Engineer: The target is an Actinomycetospora beta-lactam-binding protein with a PASTA domain.

Target sequence: MSEDTATTSSRPAARVPELTGVPVSEAHDRALDAGLLAVPENAFHTAAGRAHVGRQDPEPGTSVETGSIVRIWISSD

Starting nanobody, numbered sequentially along the chain: QVQLVESGGGLVQPGGSLRLSCAASGFGFTIYAMGWYRQAPGKQRELVARFTSFGSTKYADSVKGRFTISGDNAKNTVYLQMNSLKPEDTAVYYCNAMVTLYSNPDRLNAYWGQGTQVTVSS

The predicted pose of the binder on its target:
């Protein structure tokens, strides 16, 4: 009986990028560039393209495992 | 769980065109992004073009206006149309898919093709 990921983490670390203050499409690209998945936690969307990331969790600079999610909250002006 | 099959590389003269294809197969996953990276000898692997499930596309500055990425969501397939090819486009091109697995939808996984050689030379 062995577990692939149970004993010690061997996954590379990634640093959470700054996602707040950018358009949602840019936030997704920044997360992907860092090996992370940005996941919207709210369903707030606008047709005008004014949607941007108002908050994120974890904070920028946090060390996480590659492939982790970064929660984002979408806001409009 | 996910296999990527690429095709379309080869040798072409400057100014020519090639079309790369990459299909993701398997089961139990959702594709978040697919795209192409390239690596020339002595250089780092770089993003060429990426398409996301949110409808966004991204291109390296060096290929804008010459390369077009497109997708067929029904077939989990991405294409890279490469026009006006230059010798500096010579590289191994790698298909990449960023997916979540149904067994763990909170973890993004990257899958890579074997790479296909593109050579632009007279």
């Amino acid at each position: 009986m062995s577990e692939d990921t149970a004993t010690t983490s061997s996954r590379p670390a990634a640093r959470v990028p700054e996602l707040t203050g950018v358009p949602v499409s840019e936030a997704h690209d920044r997360a992907l560039d860092a090996g992370l998945l940005a996941v919207p936690e709210n369903a707030f969307h606008t047709a005008a393209g004014r949607a941007h990331v108002g908050r994120q969790d974890p904070e920028p600079g946090t060390s996480v495992e590659t492939g982790s999610i970064v929660r984002i909250w979408i806001s409009s002006d | 769980q996910v296999q990527l099959v690429e095709s379309g590389g080869g040798l072409v003269q400057p100014g020519g065109s090639l079309r790369l294809s990459c299909a993701a197969s398997g089961f139990g996953f959702t594709i978040y992004a697919m795209g192409w990276y390239r690596q020339a000898p002595g250089k780092q692997r770089e993003l060429v073009a990426r398409f996301t499930s949110f409808g966004s596309t991204k291109y390296a500055d060096s290929v804008k206006g010459r390369f077009t990425i497109s997708g067929d969501n029904a077939k989990n397939t991405v294409y890279l149309q490469m026009n006006s090819l230059k010798p500096e486009d010579t590289a191994v091109y790698y298909c990449n898919a960023m997916v979540t697995l149904y067994s763990n939808p909170d973890r993004l996984n990257a899958y890579w093709g074997q790479g296909t050689q593109v050579t632009v030379s007279s």

All structures and outcomes here are computed predictions, not measurements.

The first candidate is L108I in CDR3. Binder Leu108 rests against target Leu36, Leu37 and Gly67, with a backbone hydrogen bond to that glycine. True or false: predicted binding falls below that of the starting design.

Analyst: True, it is predicted to bind less well. Isoleucine keeps the hydrogen bond but loses target Leu36, so branching nearer the backbone probably fits poorly.

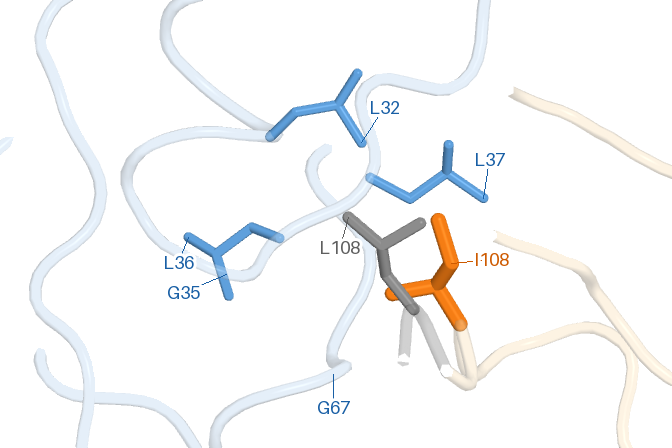
L108I beside target Leu36, Leu37 and Gly67, with the old side chain gray, the new one orange and target residues blue. These views use one predicted model apiece and draw its polar contacts as dashes; some don't hold up in repeat predictions, and the text doesn't count them.

Engineer: In CDR2, binder Arg50 forms salt bridges with target Asp29 and Asp33 and touches Leu32. What's the likely effect of R50P?

Analyst: Likely a large loss in binding, and no reliable pose emerges. Proline removes the positive charge facing both aspartates and may also distort the backbone.

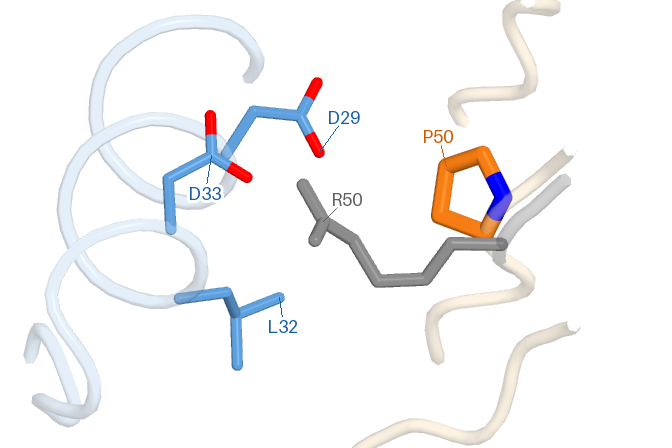
R50P laid onto the earlier pose, near target Asp29, Leu32 and Asp33.

Engineer: R50A shortens that arginine, and T52V changes a CDR2 threonine that grazes target Asp29 and Leu32. Classify their joint effect on predicted affinity: enhancing, neutral or detrimental?

Analyst: Strongly detrimental, again without a dependable pose. Lost salt bridges are a plausible cause, though the two swaps cannot be separated.

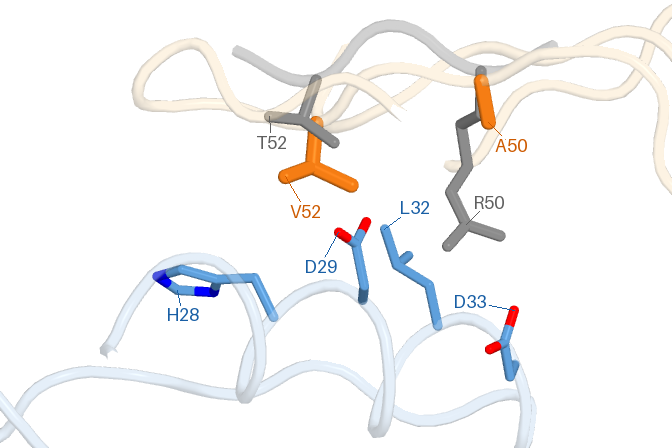
R50A and T52V laid onto the earlier pose, near target Asp29, Leu32 and Asp33.

Engineer: Binder Lys58 in CDR2 touches target Asp29 and pairs with Asp33. True or false: K58R weakens predicted binding.

Analyst: False; it is expected to bind about as well. Arginine makes the same contacts, suggesting either positive side chain serves. The running best keeps lysine.

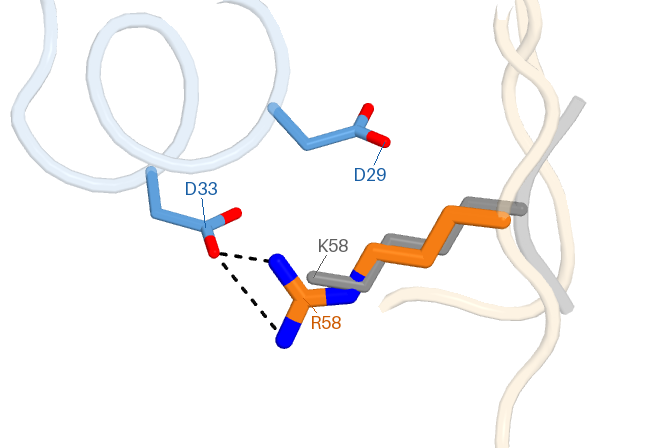
K58R beside target Asp29 and Asp33.

Engineer: Binder Tyr32 in CDR1 lies against target Leu37, as does binder Leu108. What's the likely effect of Y32I with L108V?

Analyst: Likely a large loss in binding. Binder Ile32 hardly reaches target Leu37, and binder Val108 misses target Leu36. The smaller side chains probably cover this hydrophobic patch less well, with each one's share unknown.

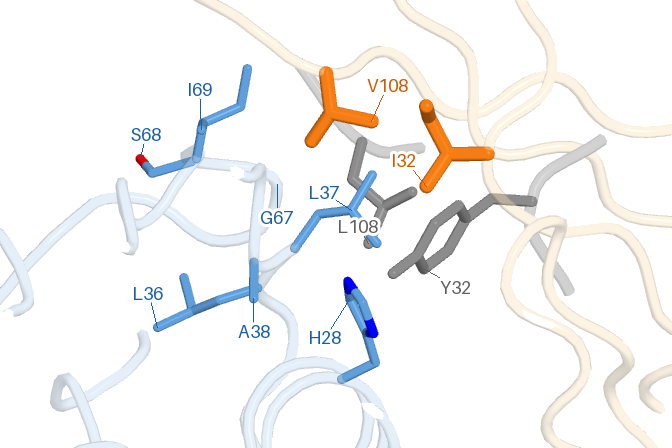
Y32I and L108V near target Leu36, Leu37 and Gly67.

Engineer: Binder Ser56 in CDR2 only brushes target Ser25 and Asp29. Is S56T enhancing, neutral or detrimental for predicted affinity?

Analyst: Enhancing, and it joins the running best. Threonine settles against target Ser25 and hydrogen-bonds to Asp29. Its extra methyl may add contact while orienting the hydroxyl.

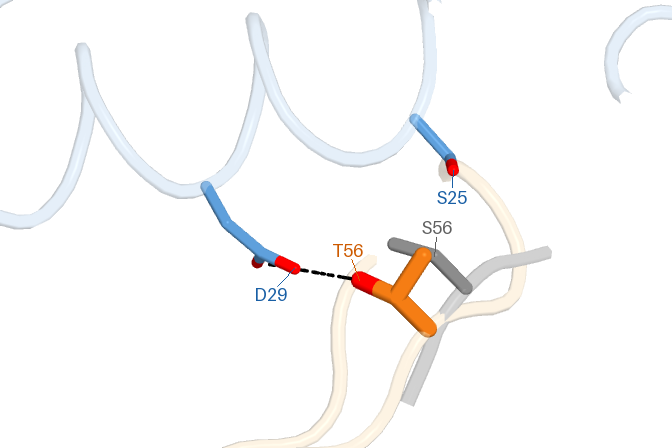
S56T beside target Ser25 and Asp29.

Engineer: Binder Ala33 in CDR1 grazes target Leu32, while binder Ala110 in CDR3 has no steady contact. True or false: with A33R and A110I, predicted binding falls below the running best.

Analyst: False; it is predicted to bind better, and both swaps carry forward. Binder Arg33 forms salt bridges with target Asp29 and Asp33, hydrogen-bonds to the Asp29 backbone and lies against Leu32. Binder Ile110 merely skims target Thr66, so arginine looks the likelier contributor, though it is not isolated.

The pose also shifts. Binder Tyr32 and Leu108 now reach target Leu32, while binder Thr56 loses its new contacts and Lys58 its salt bridge.

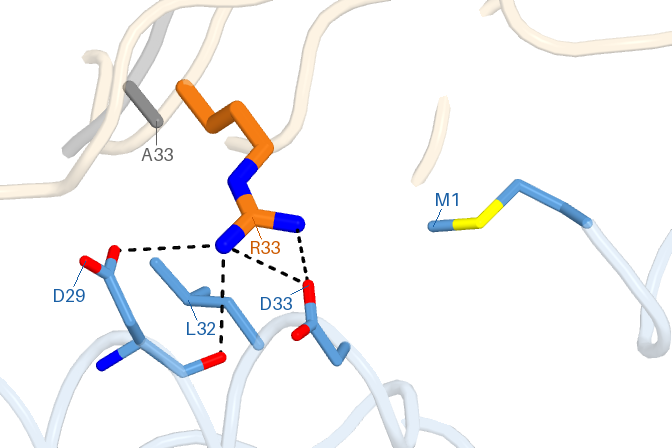
A33R beside target Asp29, Leu32 and Asp33.

Engineer: Binder Ser53 in CDR2 hydrogen-bonds to target Asp29, and binder Leu108 now sits among target Leu32, Gly35, Leu36 and Gly67. What's the likely effect of S53K with L108H?

Analyst: Likely a large loss in binding, with no trustworthy pose. Lysine may be too long for serine's place, and histidine too polar for leucine's. Either could be responsible.

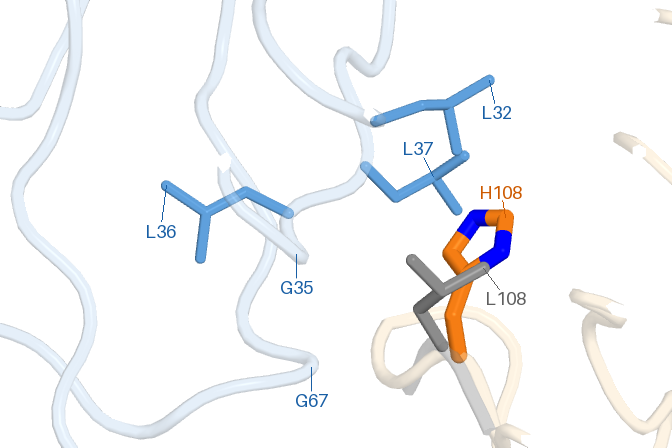
L108H laid onto the earlier pose, near target Leu32, Gly35, Leu36 and Gly67.

Engineer: R33Y replaces the binder arginine that pairs with target Asp29 and Asp33, and L108Q replaces the leucine on the hydrophobic patch. How would you classify the predicted effect on affinity?

Analyst: Strongly detrimental, and the binder's placement becomes uncertain. The candidate plausibly gives up both charge pairing and hydrophobic fit.

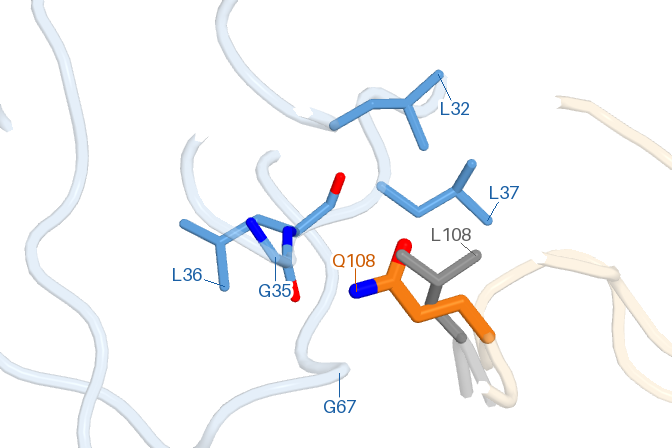
L108Q laid onto the earlier pose, near target Leu32, Leu36 and Leu37.

Engineer: L108E alone changes that same leucine, which touches target Leu32 and Leu36. True or false: predicted binding drops.

Analyst: True, it is predicted to bind far less well, and no convincing pose appears. Burying a negative charge against leucines is probably costly.

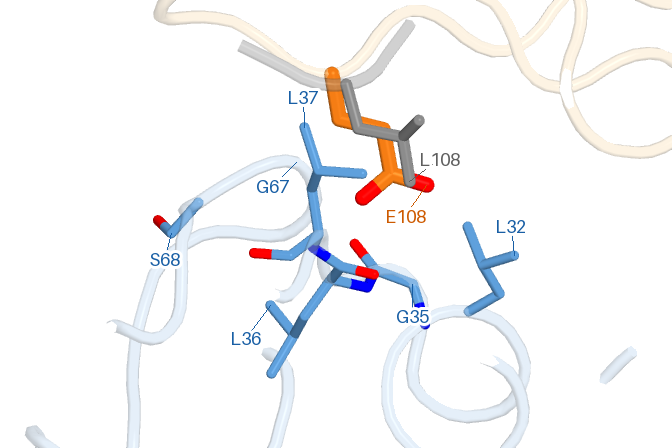
L108E laid onto the earlier pose, near target Leu32, Leu36, Leu37 and Gly67.

Engineer: Binder Tyr32 touches target Leu32 and Leu37, and binder Asp106 in CDR3 brushes target Gly67 and Ile69. What's the likely effect of Y32R with D106R?

Analyst: Likely a gain in binding, and both enter the running best. Binder Arg32 keeps both leucine contacts, and binder Thr100 gains target Leu37. Binder Arg106 forms a salt bridge with target Glu41 and rests on Ile69. That may outweigh repulsion from nearby target Arg71, although neither swap can take sole credit.

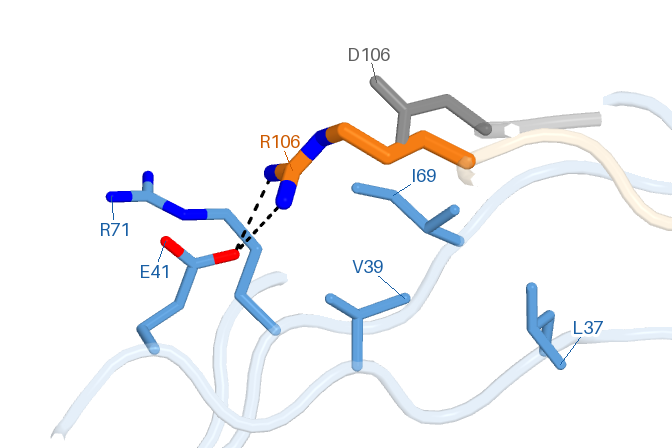
D106R beside target Glu41, Ile69 and Arg71.

Engineer: R32Y restores tyrosine where arginine touches target Leu32 and Leu37, while R33Q replaces the partner of target Asp29 and Asp33. Enhancing, neutral or detrimental for predicted affinity?

Analyst: Detrimental. Tyrosine keeps both leucine contacts, but glutamine only grazes target Leu32 and Asp33. The missing salt bridges probably cost more than the binder recovers through new CDR2 contacts.

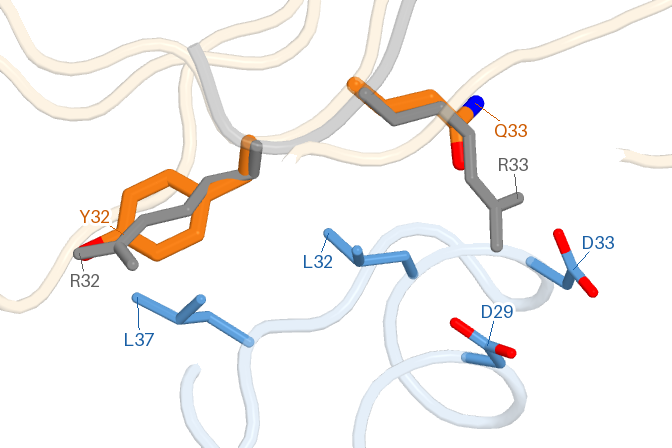
R32Y and R33Q near target Asp29, Leu32, Asp33 and Leu37.

Engineer: Binder Arg50 now pairs only with target Asp33. Binder Arg107 in CDR3 pairs with target Glu65, hydrogen-bonds to the Thr66 backbone and touches Gly67. True or false: R50K with R107T lowers predicted binding.

Analyst: True, it is expected to bind less well. Lysine preserves its salt bridge, whereas threonine loses the links to target Glu65 and Thr66. That points toward R107T without proving it.

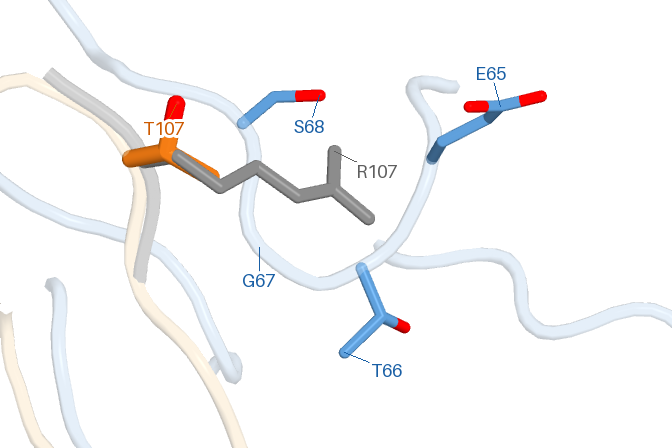
R107T beside target Glu65, Thr66 and Gly67.

Engineer: What's the likely effect of R32D with R33I, replacing the binder arginines that meet target Leu32, Leu37, Asp29 and Asp33?

Analyst: Likely a large loss in binding, with no credible pose. Removing two positive charges and adding a negative one probably suits this acidic surface badly.

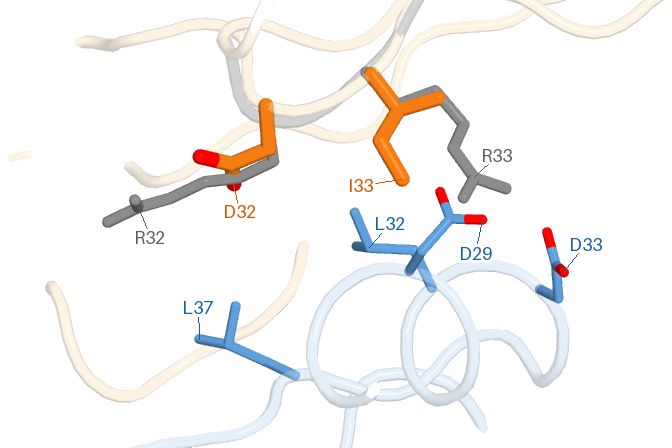
R32D and R33I laid onto the earlier pose, near target Asp29, Leu32, Asp33 and Leu37.

Engineer: Binder Arg50 still pairs with target Asp33, and binder Phe54 in CDR2 has no steady contact. Classify R50I with F54I for predicted affinity.

Analyst: Neutral, so the running best stands. Binder Ile50 makes no lasting contact, binder Ile54 skims target Ser25, and binder Arg33 loses its hydrogen bond to the target backbone. Earlier candidates lacking a positive charge at binder position 50 fare far worse, so Arg33 may now make that charge dispensable by covering both aspartates.

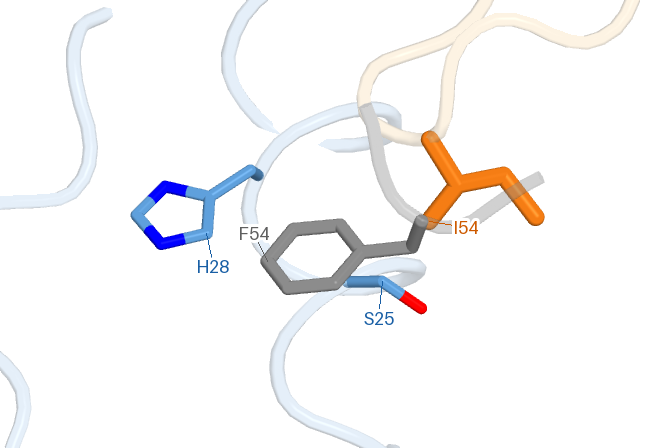
F54I beside target Ser25 and His28.

Engineer: F54Y changes that same phenylalanine, and L108T changes the leucine touching target Leu32, Gly35, Leu36, Leu37 and Gly67. True or false: predicted binding falls below the running best.

Analyst: True, it is predicted to bind far less well. Tyrosine gains target His28 and Leu32, while threonine keeps the backbone hydrogen bond but loses target Leu32 and Gly35. Given the other swaps at binder position 108, the smaller, more polar threonine is the likelier cause.

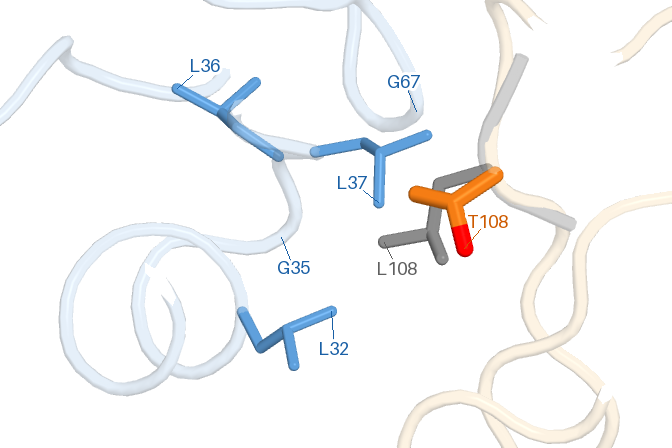
L108T beside target Leu32, Gly35, Leu36, Leu37 and Gly67.

Engineer: Which design is best overall?

Analyst: The one carrying Y32R, A33R, S56T, D106R and A110I, which is predicted to bind far better than the start.

Final sequence: QVQLVESGGGLVQPGGSLRLSCAASGFGFTIRRMGWYRQAPGKQRELVARFTSFGTTKYADSVKGRFTISGDNAKNTVYLQMNSLKPEDTAVYYCNAMVTLYSNPRRLNIYWGQGTQVTVSS

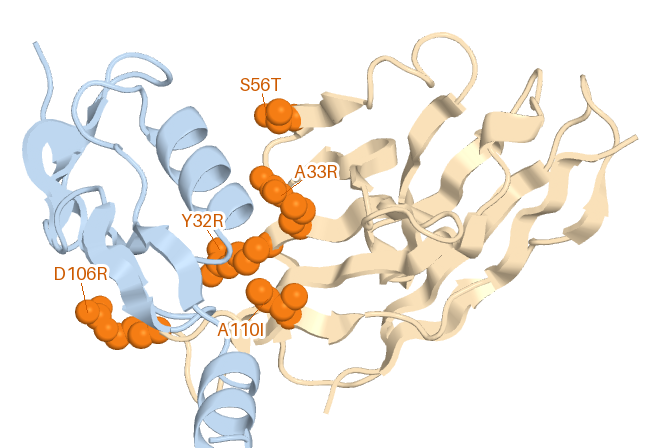
The final complex, with the target pale blue, the binder pale orange and side chains that differ from the start as orange spheres.

Engineer: What does this target want from a binder?

Analyst: The predictions favor a hydrophobic contact flanked by positive charges. Binder position 108 prefers leucine, fitted against target Leu32, Leu36 and Leu37, with binder Arg32, Met98 and Thr100 covering more of that patch.

Arginine is favored at binder position 33 for target Asp29 and Asp33, at 107 for target Glu65, and probably at 106 for target Glu41, though this evidence comes from paired swaps. Binder Arg50 appears to matter mainly before Arg33 is present.

The predictions argue against beta-branched, polar or charged residues at binder position 108, and against leaving the target's two helical aspartates without an arginine that reaches both.